Side-chain replacements in a minibinder against the RNA helicase DbpA

The target is the ATP-dependent RNA helicase DbpA from a Heimdallarchaeota archaeon.

Target sequence: MENLPNFNYLTEVPDSKTVLNILTKPVRDWIQIHLGKLNQVQLVAIPQIIKKVSTLVMSPTGSGKTLSAFLGIISELLIMENKNELTDNIYCLYISPLRALGNDIHKNLEIPLNNIKEKTGTKIRIAKRTGDTPTSERIKLLRKPPHILITTPESFALM

Starting binder, the first template: MYSVPVVLEEEVTIDLGGGVELEKEPVKTVVIKDNDKEKLKEKIKKAIKEFREEIEEFIEFVKS

None of these binders has been made or assayed; every structure and every effect on binding is a computed prediction.

1. E25Q is predicted to be neutral for binding, relative to the template. In a binder loop, Glu25 forms a salt bridge with target Lys65 but lies near the negative charge of target Asp104. Gln25 hydrogen-bonds to Lys65 instead and keeps the backbone bonds, so the lost attraction and the relieved repulsion may cancel. The template is unchanged.

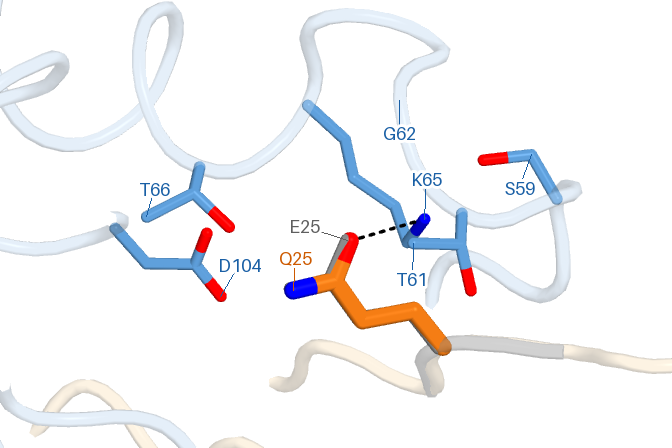
E25Q, with the old side chain in gray, the new one in orange and target residues including Thr61, Lys65 and Asp104 in blue. Here and below, any dashes link polar atoms that lie close in one sampled model; the description keeps to bonds found in a majority of the models.

2. Relative to the template, R52L is expected to bind about the same. Arg52, on the binder's helix, rests against target Pro153, whereas Leu52 finds no lasting partner. That contact appears to be worth little, and Arg52 stays.

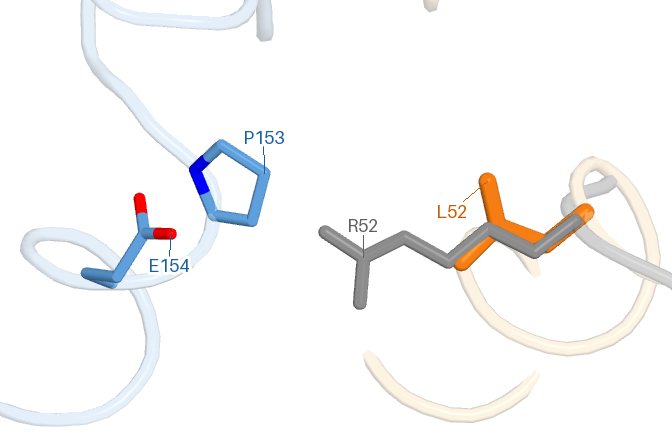
R52L beside target Pro153 and Glu154.

3. In the E10A, E11Q, T29S variant, predicted binding is about as strong as in the template. Binder loop residues Glu10 and Glu11 lose their salt bridges to target Arg99, although Gln11 still hydrogen-bonds to it. On a binder strand, Ser29 keeps the backbone pairing with target Thr55 but loses threonine's contact with target Ile49. The salt bridges seem dispensable, and nothing is carried forward.

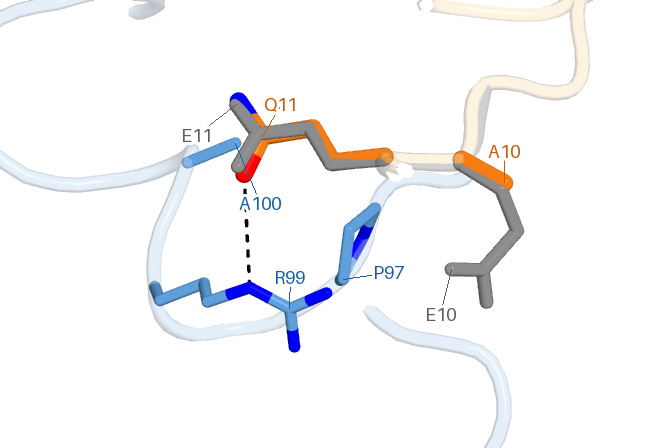
E10A and E11Q with target Pro97, Arg99 and Ala100.

4. The modeled complex suggests that F61Y leaves binding much as it is in the template. Phe61, near the end of the binder's helix, lies against target Glu2, and Tyr61 also reaches target Leu4. Elsewhere, binder Lys45 loses touch with target Ala157. Chain ends are often mobile, which may limit the value of contact with the target's N-terminus. Phe61 stays.

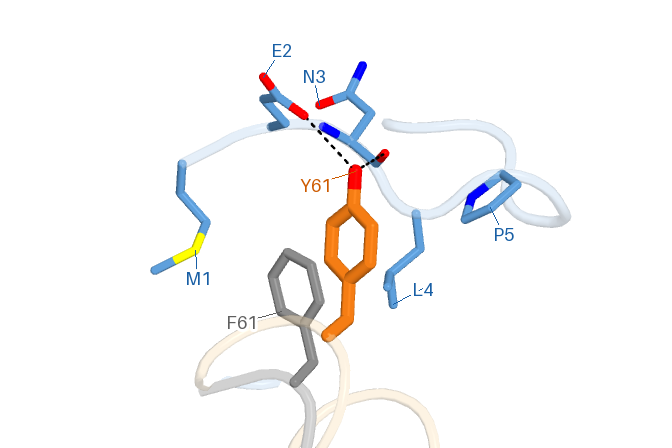
F61Y against target residues Met1 through Pro5.

5. P5W is predicted to be highly beneficial for binding, relative to the template. Pro5, in the binder's first strand, offers only backbone pairing with target Leu93. Trp5 keeps this and lays its indole against target Lys52, Ile73, Glu76 and Cys92. Unlike proline it has a backbone NH, and the pairing now extends to target Tyr91. Both the filled space and the longer pairing plausibly contribute. This variant becomes the template.

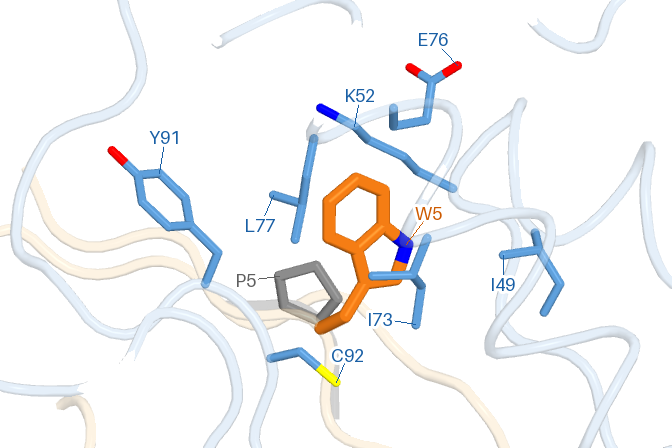
P5W among target Lys52, Ile73, Glu76, Tyr91 and Cys92.

6. Relative to the template, the V7I, E25D, V27M variant is expected to bind better. The side chain of binder Val7 meets target Tyr94, while the larger Ile7 also reaches Phe70, Ile73 and Cys92. On the binder's other interface strand, Met27 adds target Ala69 to valine's contact with Lys65. Binder Asp25 hydrogen-bonds to target Ser59 and Thr61 and avoids Asp104, though it lacks the Lys65 salt bridge in this model. Fuller hydrophobic packing is a reasonable explanation, but no single replacement can be credited. All three enter the template.

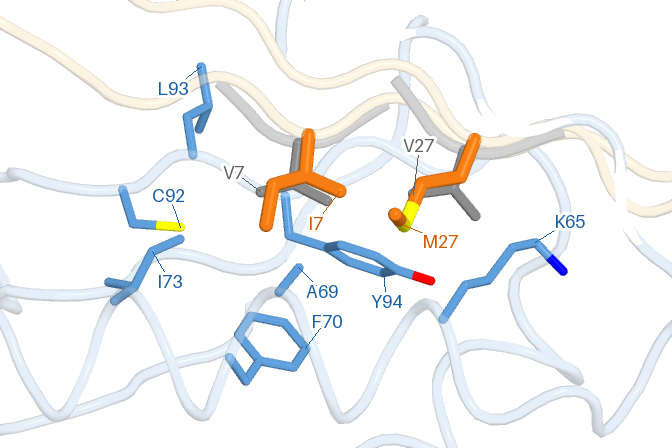
V7I and V27M with target Lys65, Ala69, Phe70, Ile73, Cys92 and Tyr94.

7. With E10K, E11M and I44A, computed binding is about as strong as in the template. Binder Glu10 and Glu11 now lie against target Pro97 and Leu98, and their replacements only graze the target. On the binder's helix, Ala44 keeps isoleucine's contact with target Phe156 but no longer reaches Leu93. Binder Asp25 gains a salt bridge to target Lys65, which may offset these losses. The template stands.

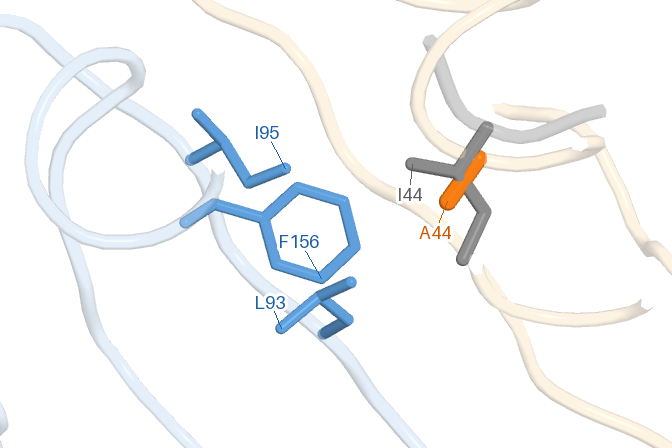
I44A facing target Leu93, Ile95 and Phe156.

8. The model suggests that E9S makes little difference to binding, versus the template. Glu9, in the binder's first strand, hydrogen-bonds to target Thr66 and Tyr94. Ser9 gives up those bonds but lies against target Tyr94 and Ser96 and stays paired with Ile95, while binder Glu10 regains its salt bridge to target Arg99. The backbone may matter more here than the side chain. Glu9 is retained.

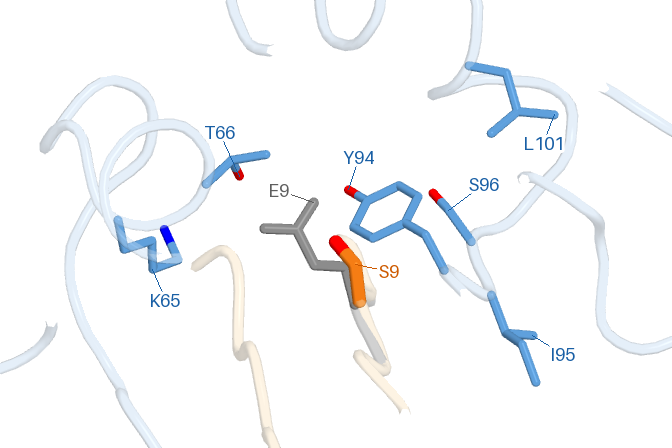
E9S with target Thr66, Tyr94, Ile95 and Ser96.

9. W5R is predicted to be detrimental to binding, relative to the template. Binder Arg5 preserves the backbone pairing with target Tyr91 and Leu93 and forms a salt bridge with Glu76. However, it loses tryptophan's contact with target Lys52, and binder Ile7 parts from target Phe70. Since the pairing survives, the broad indole itself appears to matter, and a charge pair does not make up for it. Trp5 stays.

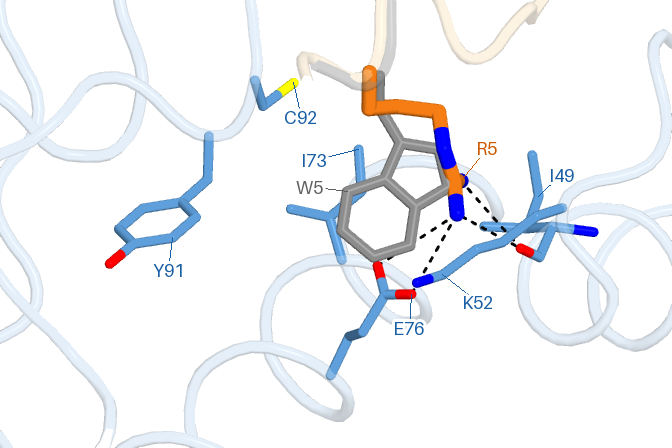
W5R among target Ile49, Lys52, Ile73, Glu76 and Cys92.

10. Compared with the template, the D25L, M27I, K28I variant is expected to bind far worse. It cannot be placed reliably on the target, so there are no new contacts to read. In the template, binder Asp25 hydrogen-bonds to target Thr61, binder Met27 lies along target Lys65 and Ala69, and binder Lys28 is peripheral. Losing the polar group at 25 or the reach at 27 could be responsible, but this is conjecture. The variant is dropped.

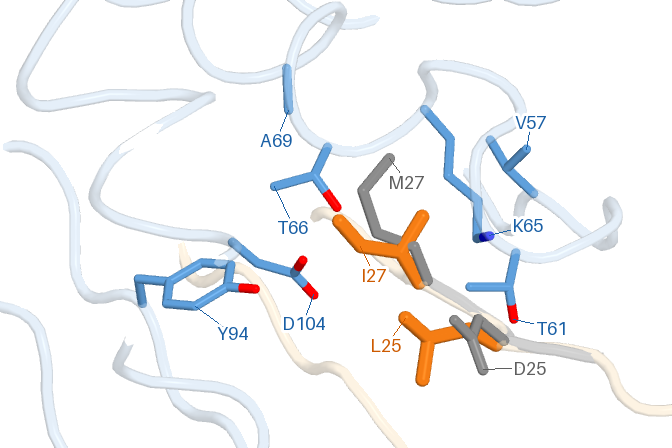
D25L and M27I with target Val57, Thr61, Lys65, Ala69 and Asp104.

11. In the P26R, M27T, V31I variant, predicted binding is far weaker than in the template. Binder Arg26 contacts target Leu56 in place of Met58, and the short, polar Thr27 no longer reaches target Ala69. Binder Ile31 stays against target Lys52 and adds a backbone hydrogen bond to Ser54. On the binder's helix, Phe51 and Glu54 lose target Leu56 and Phe7, respectively. Thinner packing along both strand and helix may explain the drop, though the replacements cannot be separated. None is kept.

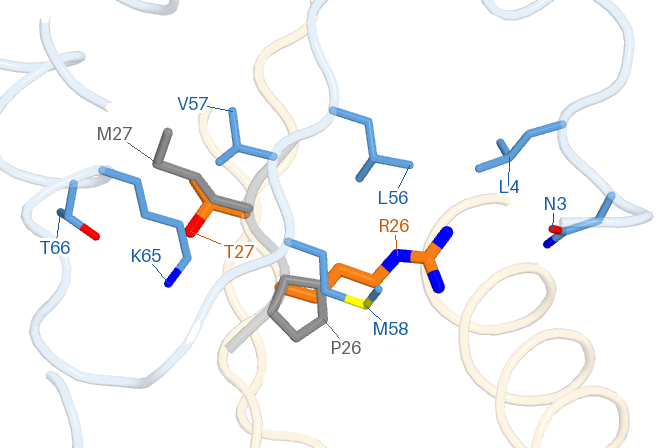
P26R and M27T with target Leu56, Val57, Met58 and Lys65.

12. Modeling suggests that K28G, I44F and S64A together greatly loosen binding, versus the template. No trustworthy arrangement of the complex emerges. In the template, binder Ile44 sits against target Leu93 and Phe156, while binder Lys28 only skims the target and the terminal Ser64 has no stable partner. Phenylalanine might crowd its site, or glycine might destabilize the binder's strand; neither idea is tested alone. The template is unchanged.

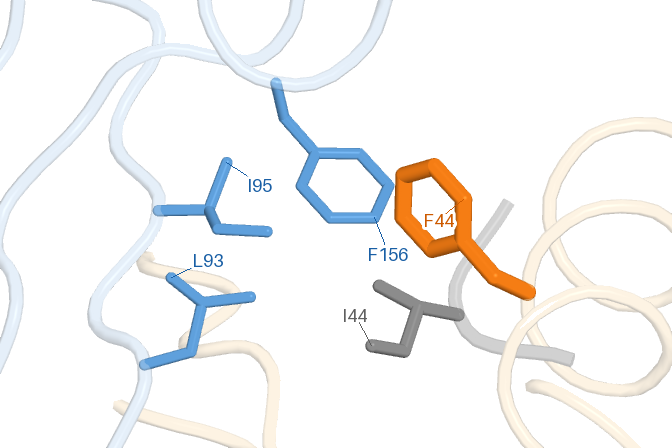
I44F, with the variant laid onto the earlier design's pose, beside target Leu93, Ile95 and Phe156.

13. E54D is computed to be neutral for binding, relative to the template. On the binder's helix, Glu54 and Asp54 both touch target Phe7. Charge and contact are preserved, so side-chain length seems unimportant here. Glu54 stays.

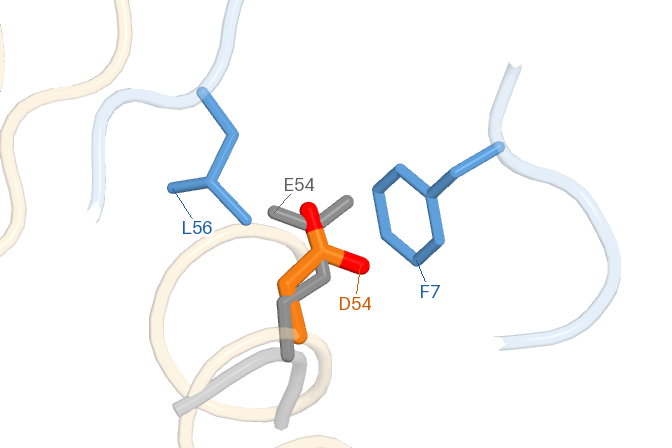
E54D near target Phe7 and Leu56.

14. Relative to the template, P26G is expected to bind about equally well. In the binder's loop, Pro26 leans on target Met58, which Gly26 only brushes. Binder Ile55 picks up contact with Met58, and binder Asp25 trades a backbone hydrogen bond to target Lys65 for a salt bridge. These adjustments may compensate for the missing ring. Pro26 is retained.

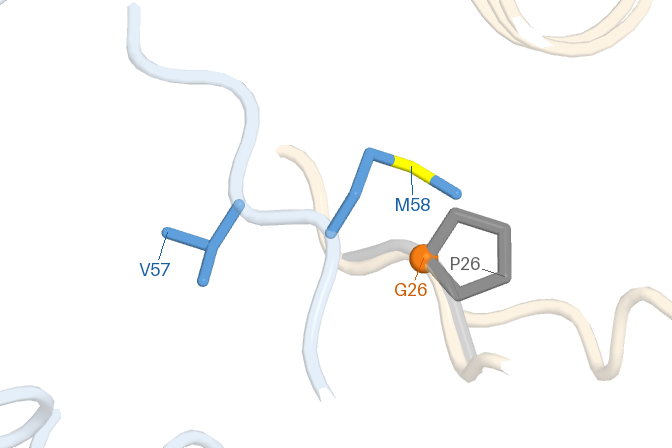
P26G beside target Val57 and Met58.

15. In the M27W variant, modeled binding is weaker than in the template. Binder Trp27 keeps methionine's contacts with target Lys65 and Ala69 and adds side-chain contact with Val57, but binder Glu9 loses its hydrogen bond to target Thr66. E9S loses that bond without evident cost, so the contacts do not readily explain the result. A rigid indole may simply fit less well than a flexible chain. Met27 stays.

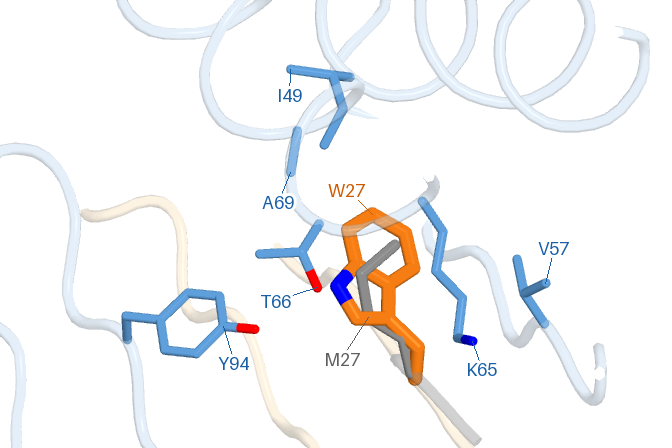
M27W among target Val57, Lys65, Thr66, Ala69 and Tyr94.

16. The modeled complex suggests that E10Q tightens binding, versus the template. Binder Glu10 and Gln10 both rest on target Pro97, and the differences lie elsewhere. Binder Glu9 gains a backbone hydrogen bond to target Ser96, while target Thr61 now hydrogen-bonds to binder Glu11 instead of Asp25. The loop may settle more favorably, though the cause is unclear. Removing the negative charge is an incomplete explanation, since the combinations carrying Ala10 or Lys10 show no gain. This variant becomes the template.

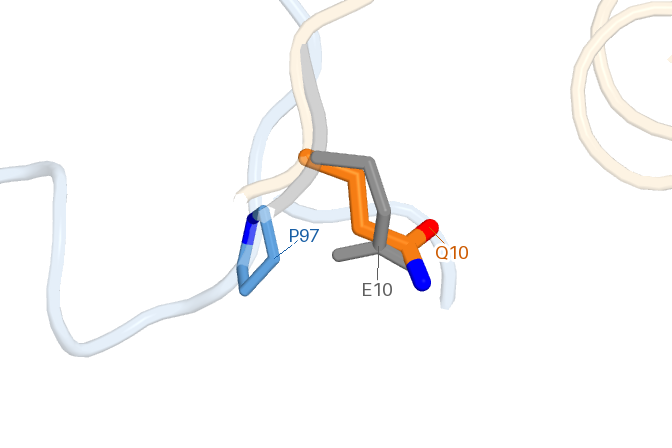
E10Q against target Pro97.

17. Together, E11P, P26M and K28L are predicted to be neutral for binding, relative to the template. Binder Pro11 touches target Pro97, giving up both the hydrogen bond to target Thr61 and the repulsion from Asp104. Binder Met26 spans target Leu56 and Met58, and binder Leu28 also meets Leu56. Losses elsewhere, including binder Ile7 against target Phe70 and binder Glu9's bond to target Ser96, may balance the new packing. The template stands.

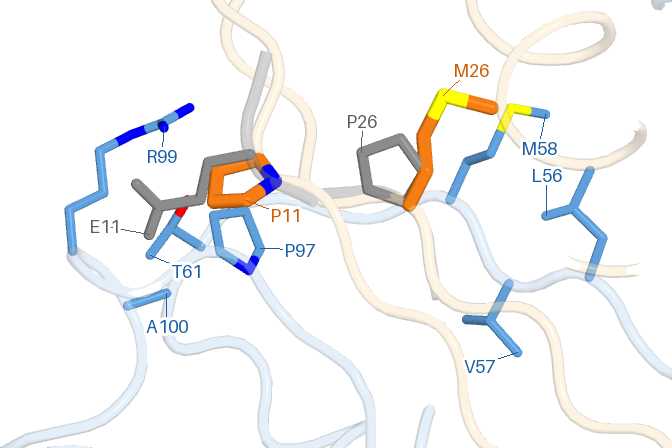
E11P and P26M with target Leu56, Met58, Thr61 and Pro97.

18. Compared with the template, F61W is expected to bind about the same. Binder Trp61 adds target Leu4 to phenylalanine's contacts with Met1 and Glu2. As with tyrosine, covering more of the target's N-terminus brings no evident benefit, and Phe61 stays.

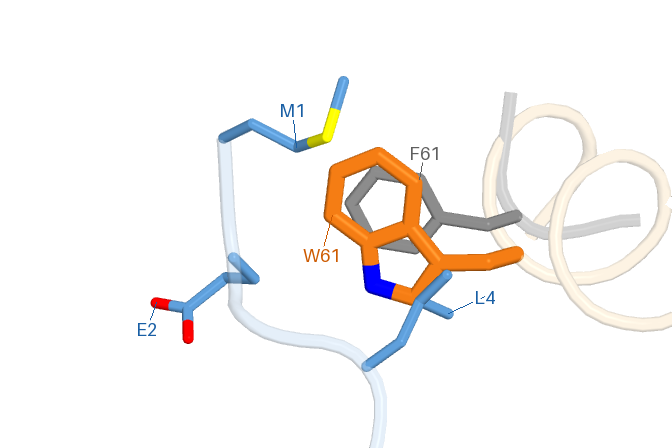
F61W against target Met1, Glu2 and Leu4.

The best design overall is variant 16, which carries P5W, V7I, E10Q, E25D and V27M. It is predicted to bind far better than the starting binder, and its interface is modeled with confidence.

Final binder: MYSVWVILEQEVTIDLGGGVELEKDPMKTVVIKDNDKEKLKEKIKKAIKEFREEIEEFIEFVKS

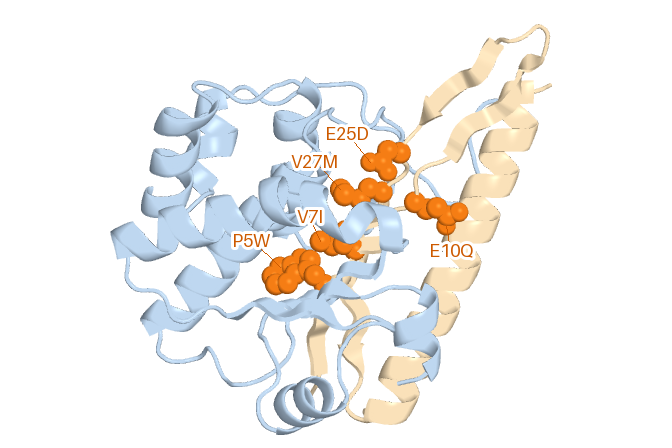
The whole final complex, with the target in pale blue, the binder in pale orange and the side chains that differ from the start as orange spheres.

The predictions favor a binder that pairs one strand with the target's backbone from Tyr91 to Ile95, pairs another segment along Thr55 to Ser59, and fills the adjoining space with hydrophobic side chains. Binder position 5 gives the clearest signal: tryptophan, lying against target Ile49, Lys52, Ile73, Glu76 and Cys92, is preferred to proline or arginine. Binder Ile7, Met27 and Asp25 are favored as a set, supplying a branched hydrophobe by target Phe70 and Ile73, a flexible one by Ala69, and a short polar group by Thr61 and Lys65. Glutamine is preferred to glutamate at binder position 10, for uncertain reasons.

The models give little reward for salt bridges to target Arg99 or for larger rings at binder position 61, and they disfavor tryptophan at 27. The largest predicted losses come from combinations that put isoleucine or threonine at 27 alongside changes at 25 or 26, or that join glycine at 28 with phenylalanine at 44. Those combinations are best avoided, although the share of each replacement is unresolved.